Substitutions in a nanobody modelled against a ParB/Sulfiredoxin domain-containing protein

The starting design was a 113-residue nanobody that met its target, a ParB/Sulfiredoxin domain-containing protein from leotiomyceta, through its CDR loops and one face of its framework. All structures and effects on binding described here were computed, and none was tested by experiment. Residues are numbered sequentially along each chain, without an antibody numbering scheme.

Target sequence: MTPKEPYLLGLVRIRLANLKPDPMKHIQTAKVDQLVEGFRKFGCGNDINKHAIPALMDRASFRDALAQAGIQSFSLCDVEEGSQLLSLPDTEKLAILYGEHRLEAARRHLPADNRWWLVKVYDRSRFNKIHENQTW

Starting nanobody sequence: QVQLQESGGGLVQPGGSLRLSCAASGTIYDIEGMGWYRQAPGKERELVASIFGRYLTAYAESVEGRFTISRDNVKNTLYLQMNSLKPEDTAMYYCRDEETESWGQGTQVTVSS

Folding the sequences together gives this model.
Amino acid sequence: MTPKEPYLLGLVRIRLANLKPDPMKHIQTAKVDQLVEGFRKFGCGNDINKHAIPALMDRASFRDALAQAGIQSFSLCDVEEGSQLLSLPDTEKLAILYGEHRLEAARRHLPADNRWWLVKVYDRSRFNKIHENQTW
Amino acid sequence: QVQLQESGGGLVQPGGSLRLSCAASGTIYDIEGMGWYRQAPGKERELVASIFGRYLTAYAESVEGRFTISRDNVKNTLYLQMNSLKPEDTAMYYCRDEETESWGQGTQVTVSS
């Protein structure tokens, strides 16, 4: 079943260098160590849809990146089409919605020439922080 | 493996309110993202609201300002407060764990004029 997600822009492979963890997220070293060991024993599954990391990107920037890569946007929402690597400038950072421990473990595990993860790219403009006494 | 059970649906008049609940069991404190979806007869299931972590939310335009998603991590419960209900909101409502892609069984909301 493929639900309609109006703020989901696509499903693509993105290099880890273009992903930005939440700076307020506390990273537990023990959790990262467990993930790295699991990746070593069983594989990391960086291309599996269940393991995709959700991240935010400006809609126009995503559209421009797809156009430069020649990738048709309608094919990015299907499970079979999450195989495309979207090359982004080094300065482009996508804030991830979760998966900080997985991202750190992947950075340690994956070889330098193949460091990417499958990412669900969401429209940044559709997300809001619930108000508290702290800002994001 | 997470198990999800929705409740709180029912029949209401236009302009009324309902609060849906989704009780989660299993690996609860590892749930980083949750969503509410709805499906009207003959339509695709569509995302209504998402919450990631404790405080980052997104809403479908059709419900923005009327619906509020929240969660209680102590009770491991996801909520959807639905105000100013319209006949167009009539649907089966489902909660989903976005990471495992697990679904609940659904709870019916009917708004009849």
């Amino acid at each position: 079943m493929t639900p309609k997600e109006p703020y989901l822009l696509g499903l693509v492979r993105i290099r880890l260098a273009n992903l930005k963890p939440d700076p307020m997220k506390h990273i537990q070293t023990a959790k990262v160590d467990q993930l790295v060991e699991g990746f070593r024993k069983f594989g990391c599954g960086n291309d599996i849809n269940k393991h995709a990391i959700p991240a935010l990107m400006d809609r126009a920037s995503f559209r421009d990146a797809l156009a430069q890569a020649g990738i048709q946007s309608f094919s990015l929402c299907d499970v079979e089409e999450g195989s495309q690597l979207l090359s982004l400038p080094d300065t482009e950072k996508l804030a991830i919605l979760y998966g900080e421990h997985r991202l750190e473990a992947a950075r340690r595990h994956l070889p330098a020439d193949n460091r990417w993860w499958l990412v669900k790219v969401y429209d940044r403009s559709r997300f809001n922080k619930i108000h508290e006494n702290q800002t994001w | 493996q997470v198990q999800l059970q929705e409740s709180g649906g029912g029949l209401v008049q236009p302009g009324g309110s309902l609060r849906l609940s989704c009780a989660a069991s299993g690996t609860i404190y590892d749930i980083e993202g949750m969503g509410w979806y709805r499906q009207a007869p003959g339509k695709e299931r569509e995302l209504v609201a998402s919450i990631f972590g404790r405080y980052l939310t997104a809403y479908a335009e059709s419900v923005e300002g009327r619906f509020t998603i929240s969660r209680d991590n102590v009770k491991n419960t996801l909520y959807l407060q639905m105000n100013s209900l319209k006949p167009e909101d009539t649907a089966m409502y489902y909660c989903r764990d976005e990471e495992t892609e697990s679904w609940g069984q659904g709870t019916q909301v009917t708004v009849s004029s």

The binder's framework residues Tyr37, Arg45, Glu46, Leu47 and Trp103 lay along target Pro3 to Tyr7. In CDR2, Phe52 rested against target Leu97, Tyr98 and Phe127, while Tyr55 to Tyr59 ran beside target Arg126 to Ile130, making backbone hydrogen bonds. Glu32 in CDR1 formed a salt bridge with target Lys25, and the CDR3 residues Arg96, Glu99 and Glu101 paired with target Glu5, Arg102 and Lys120, respectively.

Glu99Asp, in CDR3, was computed to be unfavorable. The glutamate had lain against target Tyr98 while forming its salt bridge with Arg102, and the variant could not be placed reliably. Aspartate keeps the charge but is one methylene shorter, so reach may have mattered. The starting design remained the working design.

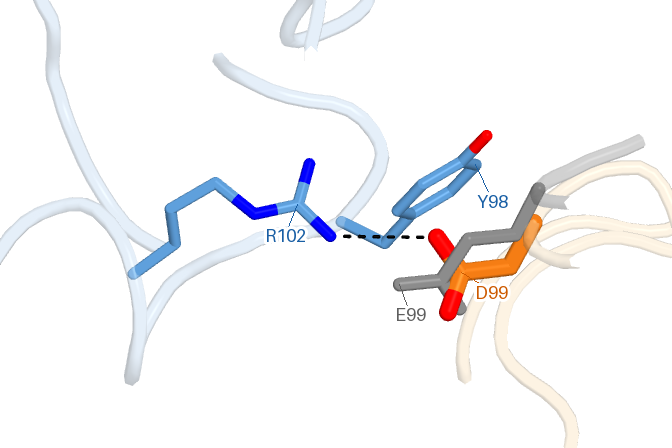
Glu99Asp near target Tyr98 and Arg102, with the old side chain in gray, the new one in orange and target residues in blue. These views use one predicted model apiece and draw its polar contacts as dashes; some don't hold up in repeat predictions, and the text doesn't count them.

A design combining Gly33Ile, Ile51Met and Glu98Val was predicted to bind much worse. Binder Gly33 had only grazed target Tyr98, Ile51 had only grazed target Ile130, and Glu98 had sat near the like-charged target Glu5. Any relief of that repulsion did not compensate for the other effects, and with no dependable pose the loss could not be assigned to one substitution.

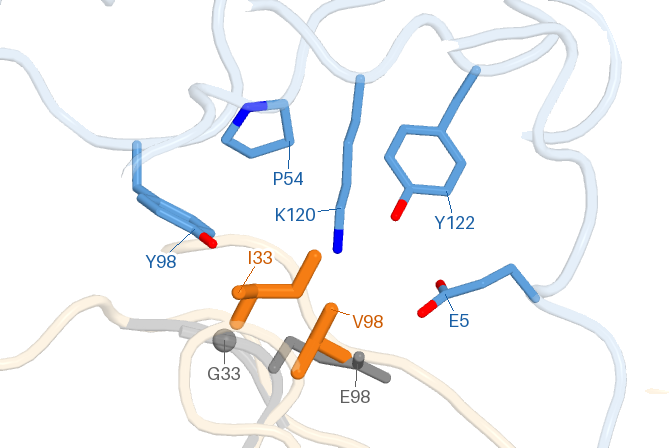
Gly33Ile and Glu98Val with target Glu5, Pro54, Tyr98, Lys120 and Tyr122.

Tyr59Phe, in CDR2, left predicted binding essentially unchanged. The residue kept its backbone hydrogen bond to target Arg126 and added one to Tyr7, suggesting that the hydroxyl was dispensable. Elsewhere, binder Asp30 gained a salt bridge with target Lys31, while Tyr37 and Arg96 lost their polar contacts with target Glu5. The substitution was not retained.

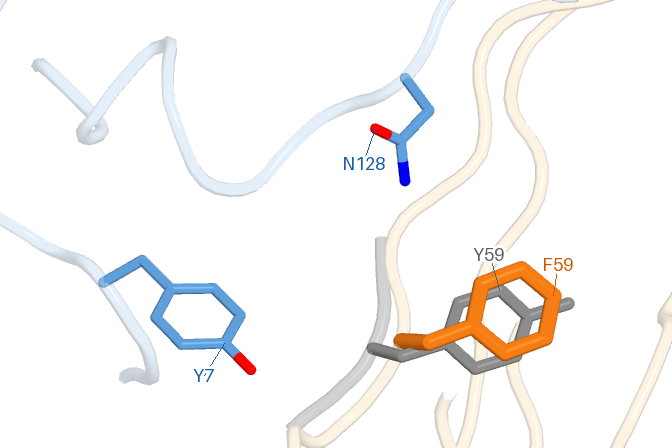
Tyr59Phe beside target Tyr7 and Asn128.

With Glu101Gln, in CDR3, the modelled interface improved. The salt bridge to target Lys120 gave way to contact between the neutral amide side chain and target Lys50. Binder Tyr55 gained contact with target His131, and Glu98 no longer sat close to target Glu5, although Tyr37 and Arg96 lost their bonds to that residue. These mixed changes offered no single explanation. The variant became the working design.

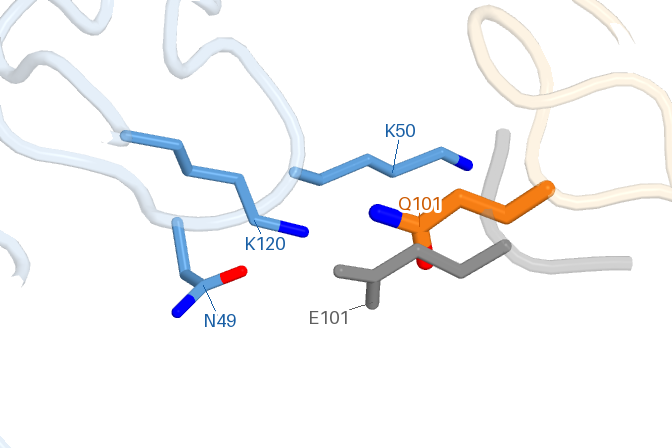
Glu101Gln with target Asn49, Lys50 and Lys120.

Phe52Val, in CDR2, was computed to be strongly unfavorable. The phenyl ring had nestled among target Leu97, Tyr98 and Phe127, and no reliable binding mode emerged without it. Valine is also hydrophobic, but is probably too small to span this largely aromatic patch.

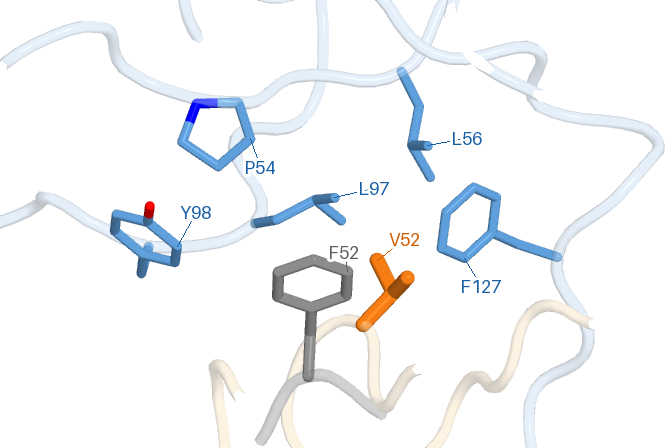
Phe52Val, laid onto the earlier design's pose, with target Leu97, Tyr98 and Phe127.

The modelled interface deteriorated sharply with Glu98Trp. This CDR3 glutamate had made only marginal contact with target Tyr98, and the variant had no well-defined pose, so the contacts did not explain the result. An indole may be hard to accommodate here, or the acid may help shape the loop.

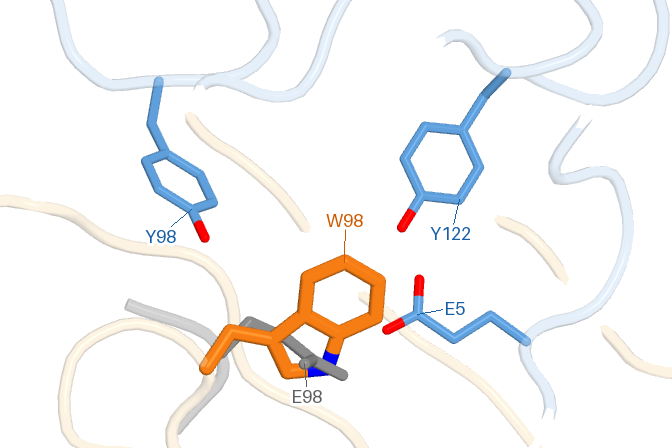
Glu98Trp near target Glu5, Tyr98 and Tyr122.

Together, Asp30Glu, Phe52Trp and Thr100Gly were predicted to bind far worse. In the working design, Asp30 had paired with target Lys25, Phe52 had occupied the hydrophobic patch, and Thr100 had brushed target Lys50. The variant could not be positioned with confidence. A longer acid, a larger ring or a more flexible CDR3 could each have contributed.

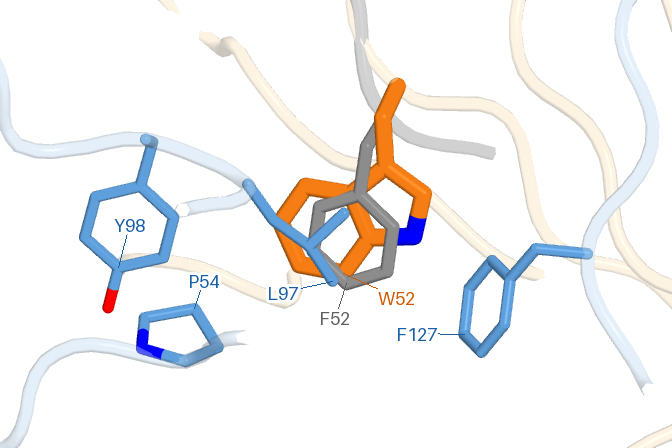
Phe52Trp among target Pro54, Leu97, Tyr98 and Phe127.

Thr57Arg, in CDR2, was computed to be unfavorable. Threonine had formed a main-chain hydrogen bond with target Asn128 and leaned against Ile130, whereas the variant's placement was uncertain. A long, charged side chain is plausibly a poor neighbor for isoleucine, and arginine lacks the beta branching that favors an extended backbone.

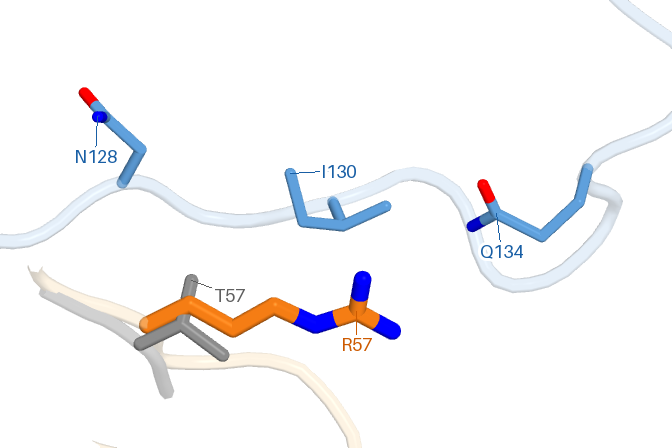
Thr57Arg with target Asn128, Ile130 and Gln134.

For Glu32Leu, in CDR1, the modelled interface deteriorated severely. The glutamate had both paired with target Lys25 and lain against Tyr98, and no trustworthy pose remained after its replacement. Leucine might supply nonpolar contact with the ring but cannot form the salt bridge, which suggested that charge was part of the requirement.

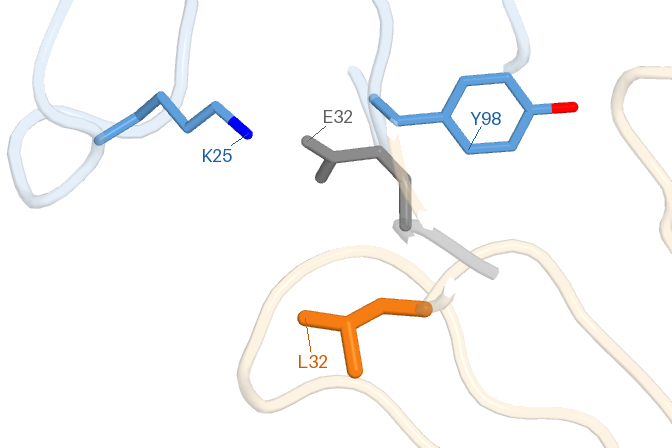
Glu32Leu beside target Lys25 and Tyr98.

The design carrying Thr57Val was predicted to bind better. The main-chain hydrogen bond to target Asn128 and the contact with Ile130 were both preserved. Valine keeps threonine's branched shape while exchanging a hydroxyl for a methyl group, so it probably made a better nonpolar partner for the isoleucine. It joined Gln101 in the working design.

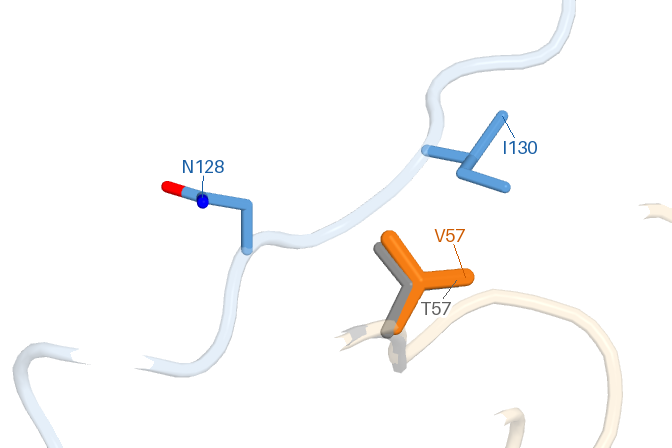
Thr57Val next to target Asn128 and Ile130.

The combination of Tyr29Asn, Tyr55Lys and Tyr59Arg was computed to be highly unfavorable. Binder Tyr29 had touched target Lys31, Tyr55 had contacted target Glu132 and bonded through its backbone to Ile130, and Tyr59 had made a backbone hydrogen bond to target Arg126. The variant lacked a reliable pose. Adding positive charges near target Arg126 and Lys129 may have hurt, as may the loss of the rings, but no substitution was isolated.

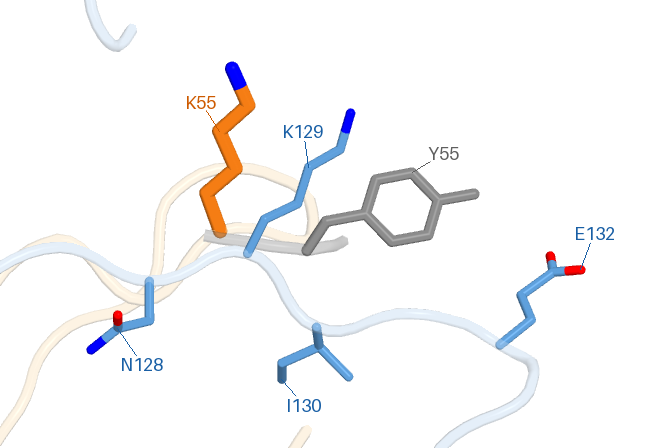
Tyr55Lys, laid onto the earlier design's pose, with target Asn128, Lys129, Ile130 and Glu132.

With Phe52Met, predicted binding was much worse. Methionine still reached target Leu97 and Tyr98 but exchanged Phe127 for Tyr122. The binder shifted, losing the backbone bond from Arg45 to target Lys4 and the contacts of Leu47 with target Glu5 and Tyr7. Like the valine result, this suggested that hydrophobicity alone could not replace a flat, rigid ring.

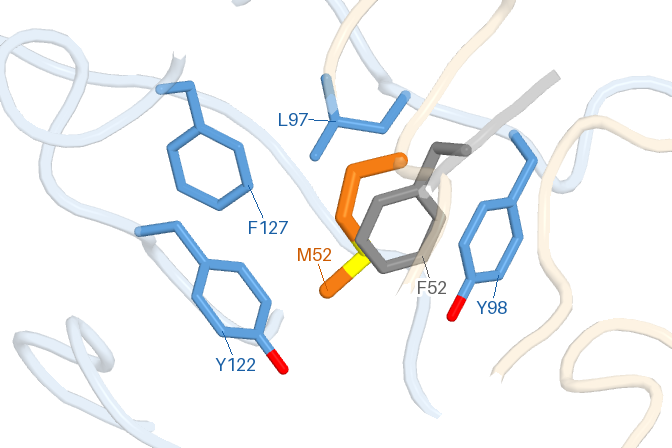
Phe52Met among target Leu97, Tyr98, Tyr122 and Phe127.

The modelled interface deteriorated when Phe52Ile, Ala58Pro and Tyr59Trp were introduced together. Binder Ile52 retained target Leu97 and Tyr98 but lost Phe127. Pro58 gave up alanine's contacts with target Tyr7 and Phe127 and only skimmed Arg126 and Asn128, while Trp59 settled against target Pro6, Tyr7 and Phe127. In the shifted pose, binder Tyr55 reached target Leu56, Leu97 and Phe127, but the framework's backbone bonds to target Lys4 disappeared. The new aromatic contacts may have partly offset the losses, although individual effects were unresolved.

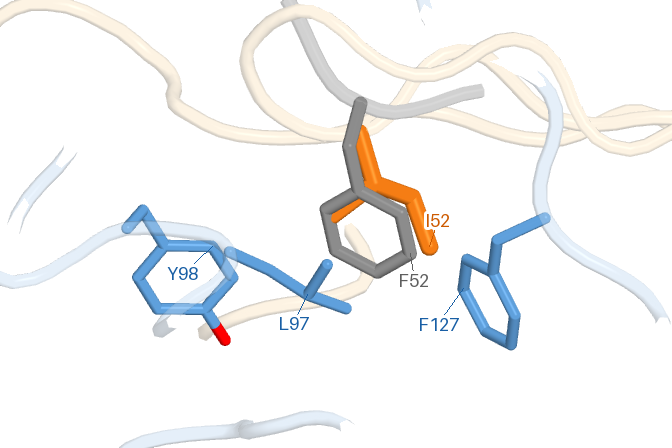
Phe52Ile with target Leu97, Tyr98 and Phe127.

Tyr29Glu, in CDR1, was computed to be favorable. The tyrosine had rested against target Lys31, whereas the glutamate made no persistent contact with the target. Elsewhere, binder Glu64 gained a salt bridge with target Arg126. The benefit may have been indirect, perhaps from added negative charge facing a surface with several basic residues. Glu29 was carried into the working design.

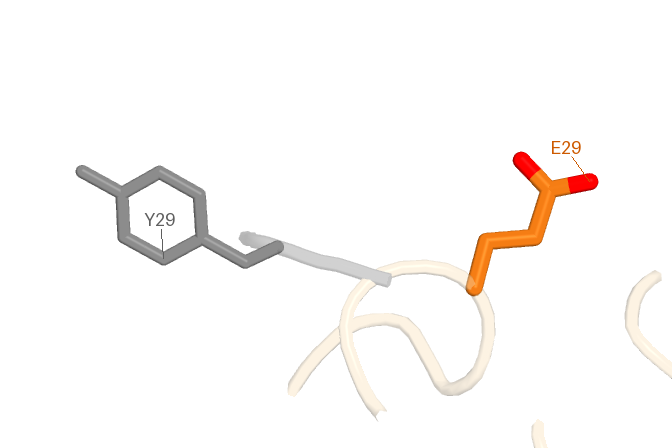
Tyr29Glu, with the old binder laid onto the new pose and no target residue close enough to be drawn.

Ser50Phe, in CDR2, gave a design predicted to bind far worse. Serine had sat against target Tyr7 and hydrogen-bonded to it through both side-chain and backbone interactions. The variant had no dependable pose. Phenylalanine removes the hydroxyl and adds considerable bulk, which the surrounding residues of this design may have been unable to accommodate.

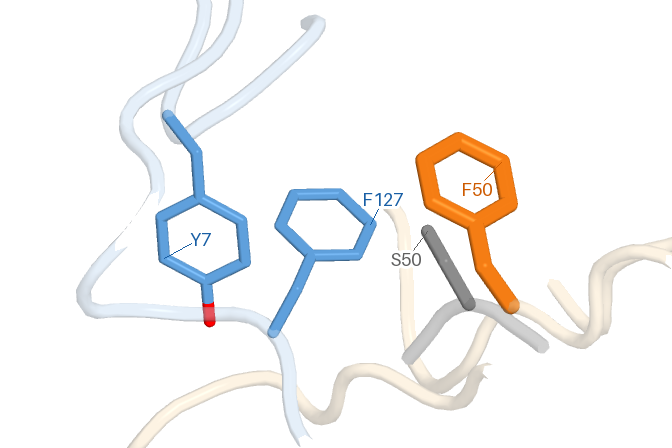
Ser50Phe near target Tyr7 and Phe127.

Glu32Asp was computed to be markedly unfavorable. Aspartate preserved the salt bridge to target Lys25, the contact with Tyr98 and the proximity to the like-charged target Glu100, so local contacts did not explain the loss. Farther away, binder Glu61 lost its contact and salt bridge with target Arg126. The shorter acid may have held its partners at some cost to the fit elsewhere.

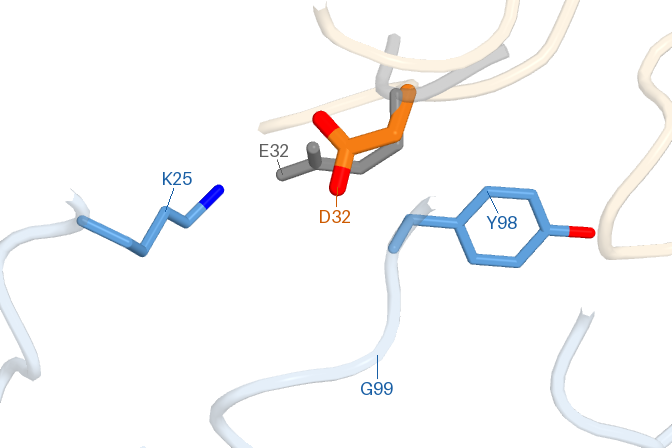
Glu32Asp with target Lys25, Tyr98 and Gly99.

With Ser50Phe, Tyr55His and Leu56Trp combined in CDR2, the modelled interface improved. Binder Phe50 traded the hydrogen bonds to target Tyr7 for nonpolar contact with Pro6, Tyr7 and Phe127. His55 kept the backbone bond to target Ile130 and lay against it and Lys129, relinquishing His131 and Glu132. Trp56 retained leucine's contacts with target Phe127 and Asn128 and extended to target Leu56, Leu97, Arg124 and Lys129.

The pose shifted. The framework lost its backbone bonds to target Lys4, and binder Leu47 exchanged target Glu5 for Pro6, while Asp30 and Arg54 gained salt bridges with target Lys31 and Asp22, respectively. Because Ser50Phe alone had been strongly unfavorable in the predictions, its effect appeared to depend on its neighbors, which perhaps supported a pose with room for the ring. No single substitution could be credited, and all three entered the working design.

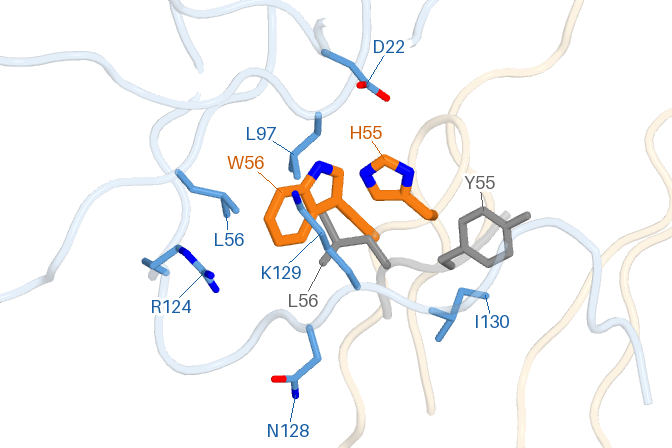
Leu56Trp and Tyr55His with target Asp22, Leu56, Leu97, Arg124, Asn128, Lys129 and Ile130.

The reversion Gln101Glu was computed to be about neutral. Glutamine now made only slight contact with target Glu5 and Lys120, and the restored glutamate sat near the like-charged Glu5 without regaining its salt bridge. The earlier advantage of glutamine thus appeared to depend on context. The working design kept Gln101.

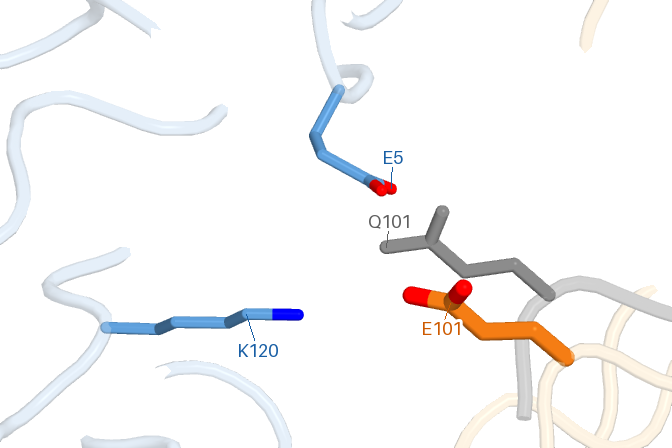
Gln101Glu near target Glu5 and Lys120.

The best design overall carried Tyr29Glu, Ser50Phe, Tyr55His, Leu56Trp, Thr57Val and Glu101Gln. It was predicted to bind far better than the starting design, and its interface was modelled with confidence.

Final nanobody sequence: QVQLQESGGGLVQPGGSLRLSCAASGTIEDIEGMGWYRQAPGKERELVAFIFGRHWVAYAESVEGRFTISRDNVKNTLYLQMNSLKPEDTAMYYCRDEETQSWGQGTQVTVSS

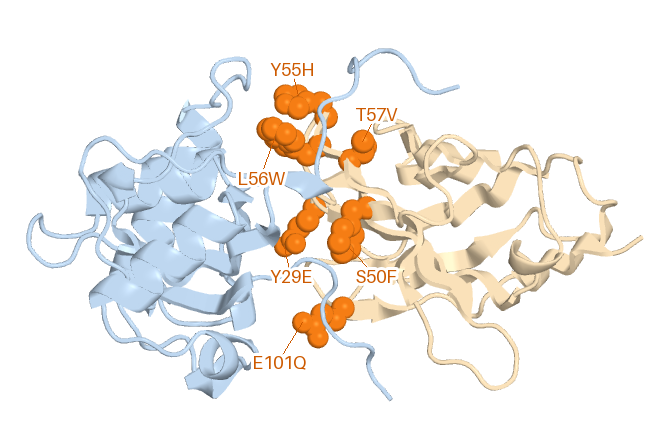
The final complex, with the target in pale blue, the binder in pale orange and side chains that differ from the start as orange spheres.

For this target, the predictions favored an aromatic CDR2 covering the patch around target Tyr7, Leu97, Tyr98 and Phe127. Binder position 52 was best served by phenylalanine, with valine and methionine both strongly disfavored. Phe50 and Trp56 broadened the coverage, but were favored only as a set with His55. Binder residues 55 and 57 supplied backbone bonds to target Ile130 and Asn128, and position 57 preferred a compact, branched, nonpolar side chain. The framework's Tyr37, Leu47 and Trp103 covered target Pro3, Pro6 and Tyr7.

Around this core, the favored model paired binder Asp30, Glu32, Arg54, Glu61 and Arg96 with target Lys31, Lys25, Asp22, Arg126 and Glu5, respectively. The predictions preferred glutamate over aspartate at binder positions 32 and 99 and over tyrosine at 29, while position 101 ultimately tolerated either acid or amide. They argued against leucine at 32, arginine at 57, tryptophan at 98, and phenylalanine at 50 without accompanying changes in its loop.